Mutating a minibinder against a bacterial DUF4920 domain-containing protein

Target sequence: MKKTMLAILFFVISISYIHAGNGNKYGKEITLKEKTKISSILADPQKYLGKTVLVEGTVVAVCEKRGCWMELASDEKFQKIKIKVKDGEIVFPLEEAGKTALVEGTVYEIKMTKEQAIEAAKHEAEEHGTKFDPASVKGPVTLYQIKGLGAVIK

Starting design, 88 residues: DIIEIIINRQIRIVRRLIRRLERIAEEEEENGLSQQETVYILIMIWRLKRILRRLLRMRRRLRARNHGYDYEYDEYDYFDDFMYDILQ

Co-folded model of the target and the binder:
């Protein structure tokens, strides 16, 4: 009984190791050799704006409907960055959540007016069941994301 | 109706769980979280948000059926489409 349950657990672990070793490729081949820390990009985004970078992080979220974005955890706790891809060219399956991704892509910004930022915050608050105070939005908001060109996820 | 009452209860429970996880994240230093634990919490929050979106969609469809309104578009997906249109 206990020996049989232990053997089943070991077998399951072994299967997991085999799958984790193969990795999935997306988009174009990765050409950059040196990684850029996600924390460095987010601390000084203007330095990286318009530049192609190679980032690494655990996949912590994937777009459920179209698979056209994912979020990578930063090297700093709870910090994350969104990887956005062109609809239909790259599709990230939900199963990539929890895996380590290596992504080559171009840093870009999204500038929102105050009104756009209020609408975005309102939608986010409704999805999370939190109260939203429009006065908390002080003006225009700029977000920084990565346009994914190629990725390897394992 | 009884189905909507059940759905509303589940929505409240899921929202409470998300808020608890977010509070744990805000108190990271006091809780002594490792990098791996923070990543796990992020994934759990994402999974709970997916459940919440399904519950909200179910409630919207139930309310629409009772008033003859059929709304299939998910507001979360609408927000992503809205942001995409702005960037074009």
């Amino acid at each position: 009984m206990k020996k049989t349950m232990l053997a089943i657990l070991f077998f399951v672990i072994s299967i997991s190791y085999i799958h984790a070793g193969n990795g999935n490729k997306y988009g174009k081949e990765i050409t950059l050799k040196e990684k850029t820390k996600i924390s460095s990009i987010l601390a000084d985004p203007q330095k990286y704006l318009g530049k192609t970078v190679l980032v690494e992080g655990t996949v912590v979220a994937v777009c459920e409907k179209r698979g056209c974005w994912m979020e990578l955890a930063s090297d700093e706790k709870f910090q994350k960055i969104k990887i956005k891809v062109k609809d239909g060219e790259i599709v990230f399956p939900l199963e990539e959540a929890g895996k380590t991704a290596l992504v080559e892509g171009t840093v870009y910004e999204i500038k929102m007016t105050k009104e756009q930022a209020i609408e975005a915050a309102k939608h986010e608050a409704e999805e999370h069941g939190t109260k939203f105070d429009p006065a908390s939005v002080k003006g225009p908001v700029t977000l920084y994301q990565i346009k994914g060109l190629g990725a390897v996820i394992k | 109706d009884i189905i909507e009452i059940i759905i509303n209860r589940q929505i409240r429970i899921v929202r409470r769980l998300i808020r608890r996880l977010e509070r744990i994240a805000e108190e990271e230093e006091e809780n002594g979280l490792s990098q791996q634990e923070t990543v796990y919490i992020l994934i759990m929050i994402w999974r709970l948000k997916r459940i919440l979106r399904r519950l909200l969609r179910m409630r919207r469809r139930l309310r629409a059926r009772n008033h003859g309104y059929d709304y299939e578009y998910d507001e979360y997906d609408y927000f992503d489409d809205f942001m995409y249109d702005i960037l074009q």

All structures and binding effects here were computed, not measured, and may be mistaken.

The starting design laid its second helix across the target. Binder L42 and I43 rested on target V60, while binder W46 met target A61, V62, L94 and A97. At one end, both binder helices and their connecting loop gathered around target K77 and F78. At the other, basic binder side chains paired with target E64, E124 and E127. A C-terminal loop, the tail, made scattered contacts.

Each step mutated the parent, meaning the best binder so far.

1. I86->V shortened a tail residue that lay against target Q116. Predicted binding was unchanged, and the parent stayed. Valine only grazed Q116, suggesting that this contact contributed little.

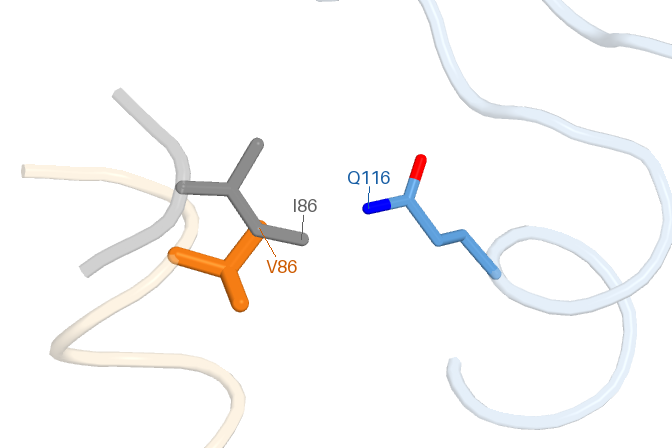
I86->V beside target Q116, with the old side chain gray, the new one orange and the target blue. In every panel, a dashed line is a polar contact in that particular model; the text goes by what most predictions agree on, which may be fewer bonds.

2. D77->N and L87->R changed tail residues touching target K65 and I110, respectively. The pair was predicted to be neutral and was not kept. Binder R87 held I110 and hydrogen-bonded to target Y108, but binder N77 loosened from K65 and binder R50 lost its salt bridge to target E64. Gains and losses may have cancelled.

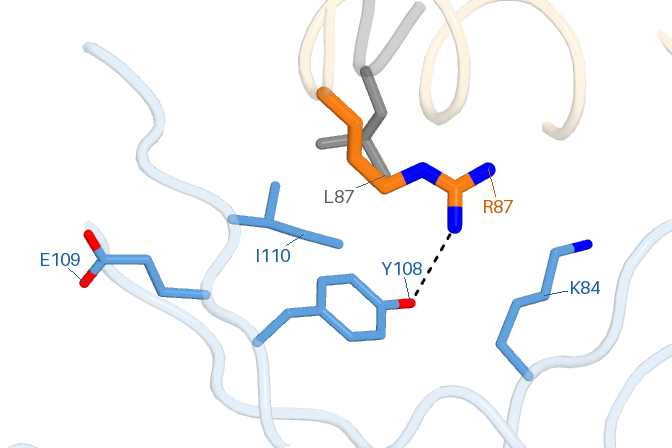
L87->R with target K84, Y108, E109 and I110.

3. Q35->D replaced a second-helix glutamine that hydrogen-bonded to the backbone of target S74 and leaned on target K77. The predicted effect was negative, so glutamine stayed. Aspartate lost the bond and scarcely reached K77, probably because it is shorter and lacks an amide to donate a hydrogen bond.

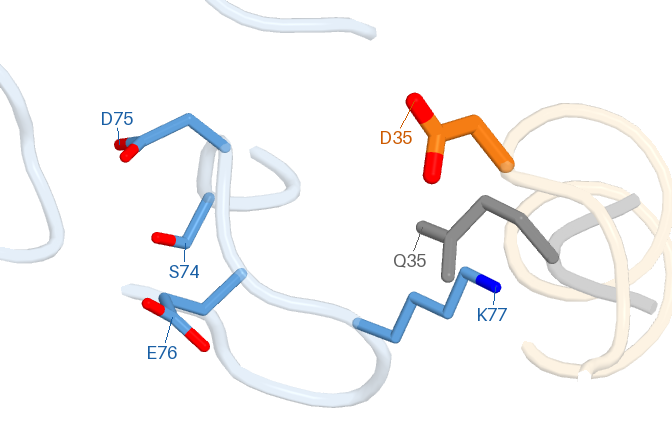
Q35->D beside target S74 through K77.

4. R50->K altered the second helix's salt bridge to target E64, and F79->Y a tail contact with target A120 and H123. Predicted binding was about the same, and neither was retained. Lysine touched E64 without the bridge, and tyrosine kept only H123, so neither lost interaction appeared essential.

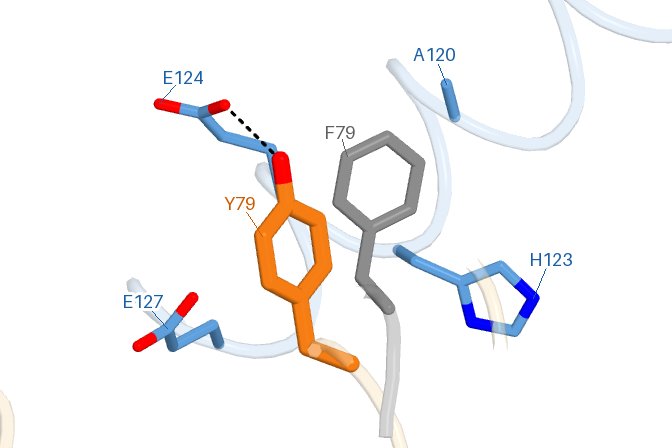
F79->Y with target A120, H123, E124 and E127.

5. L56->Y enlarged a second-helix residue that grazed target E127, while D77->N and F82->H changed tail contacts with target K65 and E119. The predicted effect was neutral, leaving the parent in place. Tyrosine lay on target E127 and H128 and bonded to the H128 backbone, but both tail contacts faded, possibly offsetting that gain.

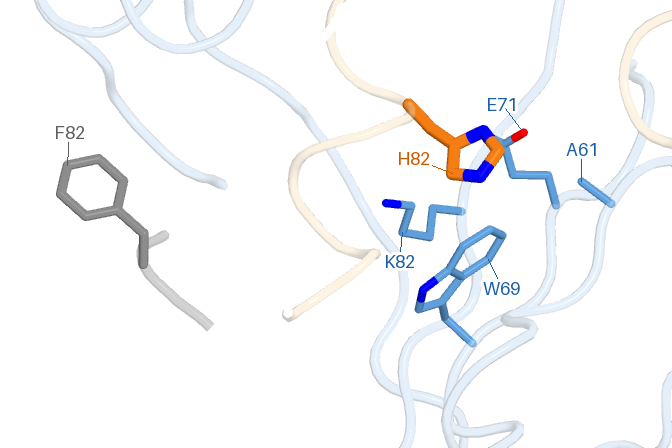
F82->H near target A61, W69, E71 and K82, with the old binder superimposed on the new pose.

6. S34->A changed a connecting-loop residue just within reach of target K77. With it, F79->L and F82->L removed tail rings touching target A120, H123 and E119. Affinity was expected to stay similar, and the parent remained. The leucines made little contact, though binder D80 and M83 reached H123 and A120, suggesting that tail residues could substitute for one another.

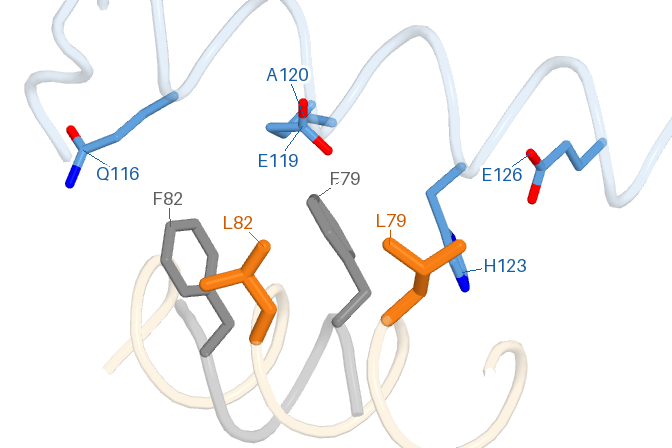
F79->L and F82->L near target E119, A120 and H123.

7. E75->P, D80->P and M83->F all fell in the tail. Binder E75 had bonded through its backbone to target H123, and the other two had brushed target W69 and M112. Predicted binding was unchanged, and the set was dropped. None of the replacements held a steady contact, which implied little dependence on these positions.

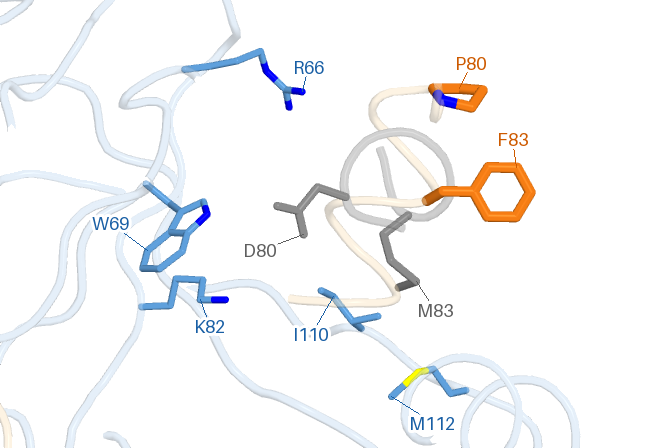
M83->F and D80->P with target R66, W69, K82, I110 and M112.

8. R15->D reversed a first-helix charge at the fringe of target E126, H128 and G129, and I43->V trimmed a second-helix contact with target V60. Predicted binding was far weaker, and both were discarded. The binder could not be placed reliably, so no contacts explained the loss. Repulsion from E126 and poorer cover of V60 were both plausible, but neither mutation was tested alone.

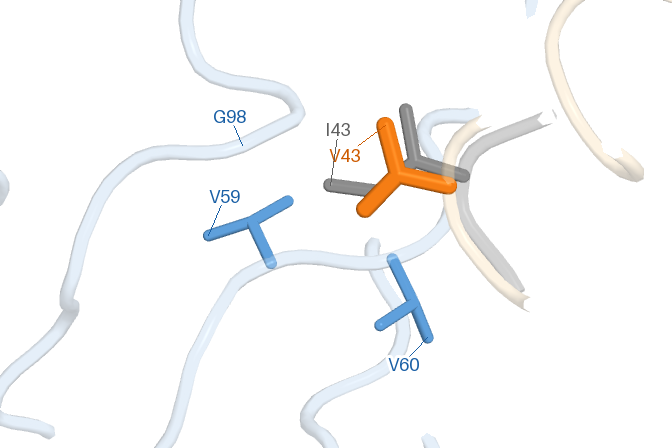
I43->V with target V59, V60 and G98.

9. T38->A shrank a second-helix residue set against target K77 and F78. The mutation was predicted to be beneficial and entered the parent. Alanine kept both contacts as the pose shifted, bringing binder L52 onto target H128 and binder M83 onto target A120. Removing the branched side chain may have let the helix settle more closely.

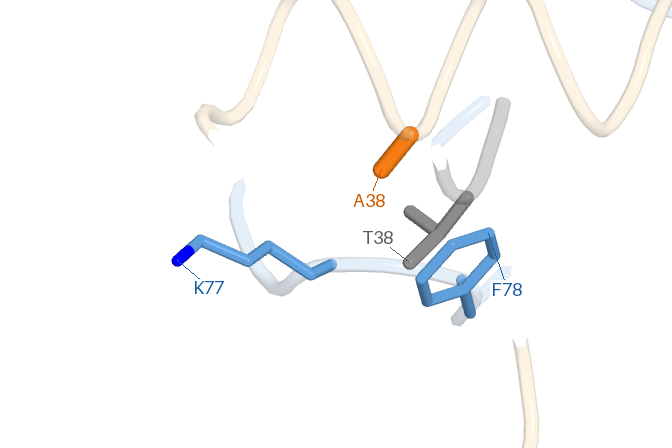
T38->A against target K77 and F78.

10. R54->K changed a second-helix residue now only skimming target E64. In the tail, D80->H replaced a contact with target H123, and D81->K reversed a charge paired with target K65 and R66. Together they were predicted to be neutral and were not adopted. Binder K54 still skimmed E64, and both tail positions disengaged, suggesting that the tail's salt bridges added little.

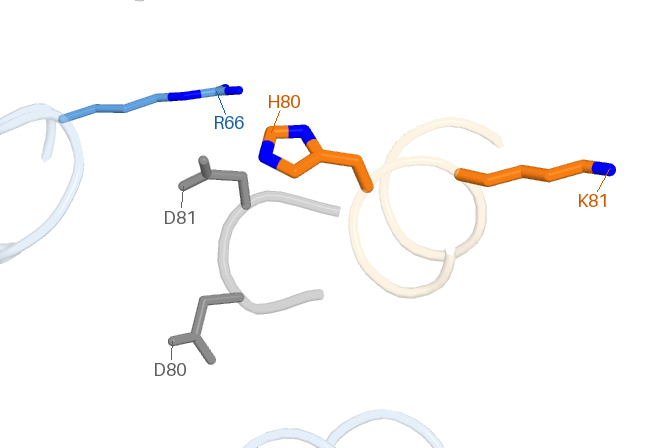
D80->H and D81->K near target R66, with the old binder overlaid on the new pose.

11. A38->S added a hydroxyl against target K77 and F78, and D80->Y replaced an acid touching target H123 near target E127. Predicted binding held level, so the parent stood. Serine kept both neighbors and tyrosine kept H123. Position 38 seemed to accept either small, unbranched residue.

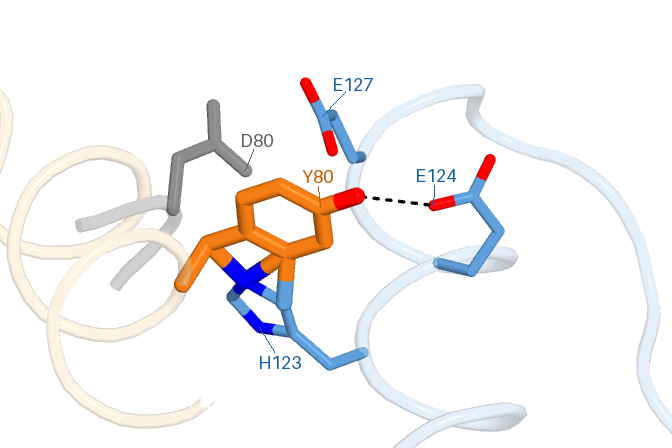
D80->Y with target H123, E124 and E127.

12. L42->M changed a second-helix contact with target V60 and F78. In the tail, D81->P removed the partner of target K65 and R66, and M83->Q that of target A120. The predicted effect was positive, and all three were carried forward. Methionine added target A73 to the existing contacts, proline met A120 and glutamine met target W69. Binder R15 also bonded to the backbone of target G129. Flexible methionine may have filled the hydrophobic patch better, although its share was not isolated.

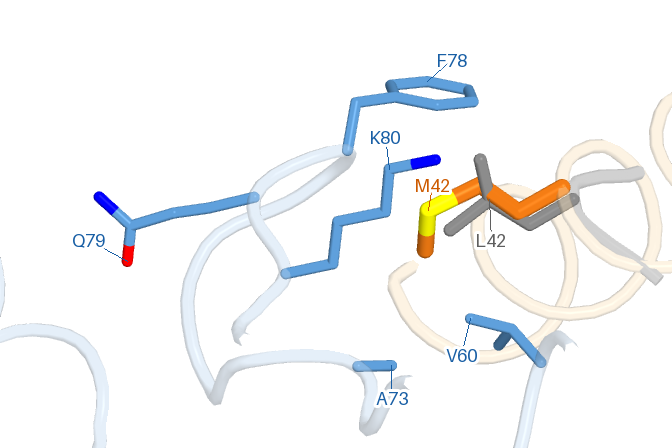
L42->M among target V60, A73 and F78.

13. R15->N shortened the arginine bonded to target G129, M42->F replaced the methionine on target V60, A73 and F78, and R50->K altered a salt bridge to target E64. The combination was expected to reduce affinity greatly and was rejected. Asparagine lost the bond, phenylalanine traded A73 for target Q79 and K80, and binder positions 50 and 54 both stopped bridging to E64. Since R50->K had been tolerated in step 4, the rigid ring or the loss of binder R15 seemed likelier causes.

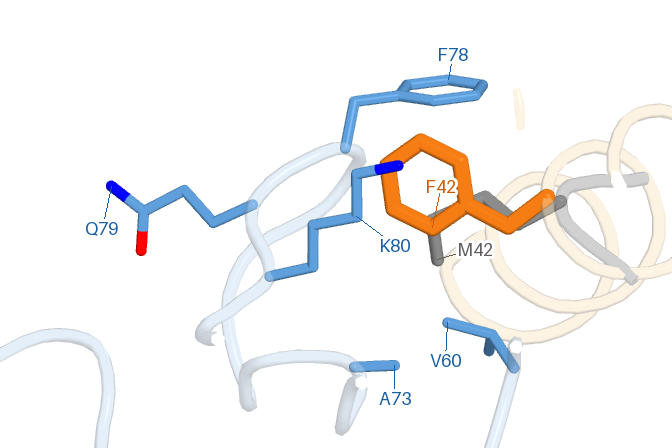
M42->F with target V60, A73, F78, Q79 and K80.

14. V39->I and L56->V changed second-helix residues touching target T58 and H128, respectively. Predicted binding was improved, and this became the parent. Isoleucine additionally reached target A73, while valine spanned target E127 through G129. Binder R53 gained a hydrogen bond to H128, and binder R57 a salt bridge to target E64. Either mutation, or both, may have seated the helix better.

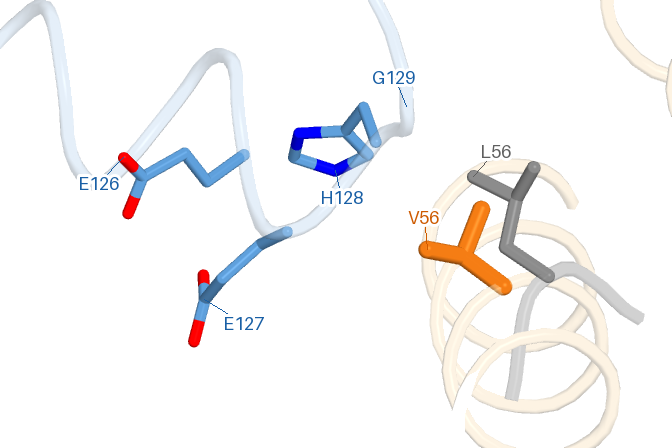
L56->V beside target E126 through G129.

15. E28->L removed a first-helix acid that paired with target K77 and touched target F78. On the second helix, K49->R changed a contact with target H128, and R53->K a residue engaging target E64, E127 and H128. The set was predicted to be deleterious and was not kept. Leucine held no steady contact, arginine stayed on H128, and lysine bridged to E127 instead of E64 and lacked the H128 hydrogen bond. Binder W46 also lost its bond to the backbone of target V62. These polar losses probably contributed, in unknown proportions.

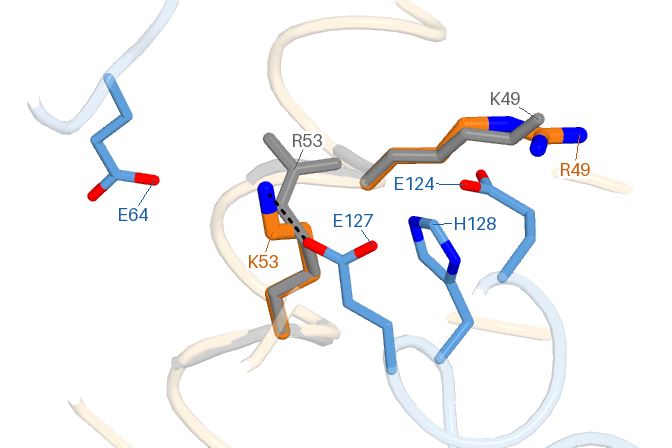
R53->K and K49->R with target E64, E124, E127 and H128.

16. Y76->F removed the hydroxyl from a tail residue resting on target H123. Predicted binding was unchanged, and tyrosine was retained. Phenylalanine had no lasting partner, so this contact appeared dispensable.

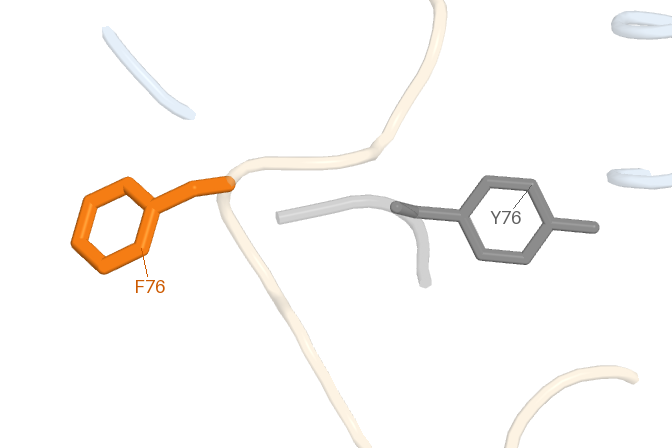
Y76->F, with the old binder laid onto the new pose and no target residue near enough to draw.

The best design came from step 14 and carried T38->A, V39->I, L42->M, L56->V, D81->P and M83->Q. Its predicted binding was far stronger than the start's, and its interface was modelled with confidence.

Final sequence: DIIEIIINRQIRIVRRLIRRLERIAEEEEENGLSQQEAIYIMIMIWRLKRILRRLVRMRRRLRARNHGYDYEYDEYDYFDPFQYDILQ

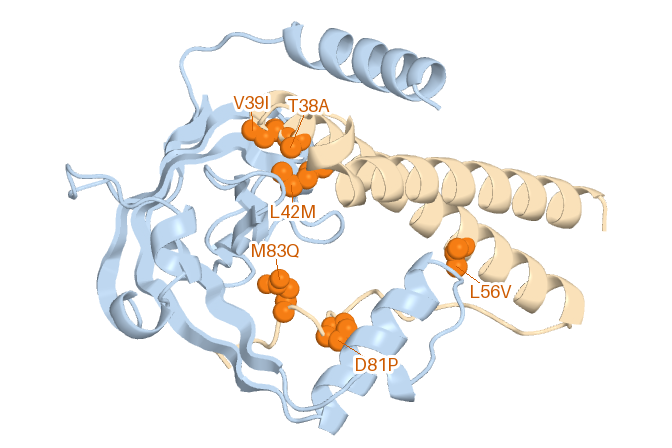
The final complex, with the target pale blue, the binder pale orange and the mutated side chains as orange spheres.

For this target, the predictions favored a closely fitted second helix. That meant a small residue at binder position 38 against target K77 and F78, and aliphatic or flexible hydrophobic residues at binder 39, 42 and 43 over target T58, V60 and A73. Binder L52 and V56 covered target H128. Binder W46 made broad contacts but was never mutated.

Around this core, the predictions favored keeping binder Q35 for the target S74 backbone, binder E28 for target K77, binder R15 for the target G129 backbone, and binder R53 for target E64 and H128. They argued against aspartate at binder 35. Replacing the other three polar residues, placing phenylalanine at 42 or trimming 43 to valine also looked risky, though these were tested only in combinations. Mutations confined to the tail left predicted binding about the same.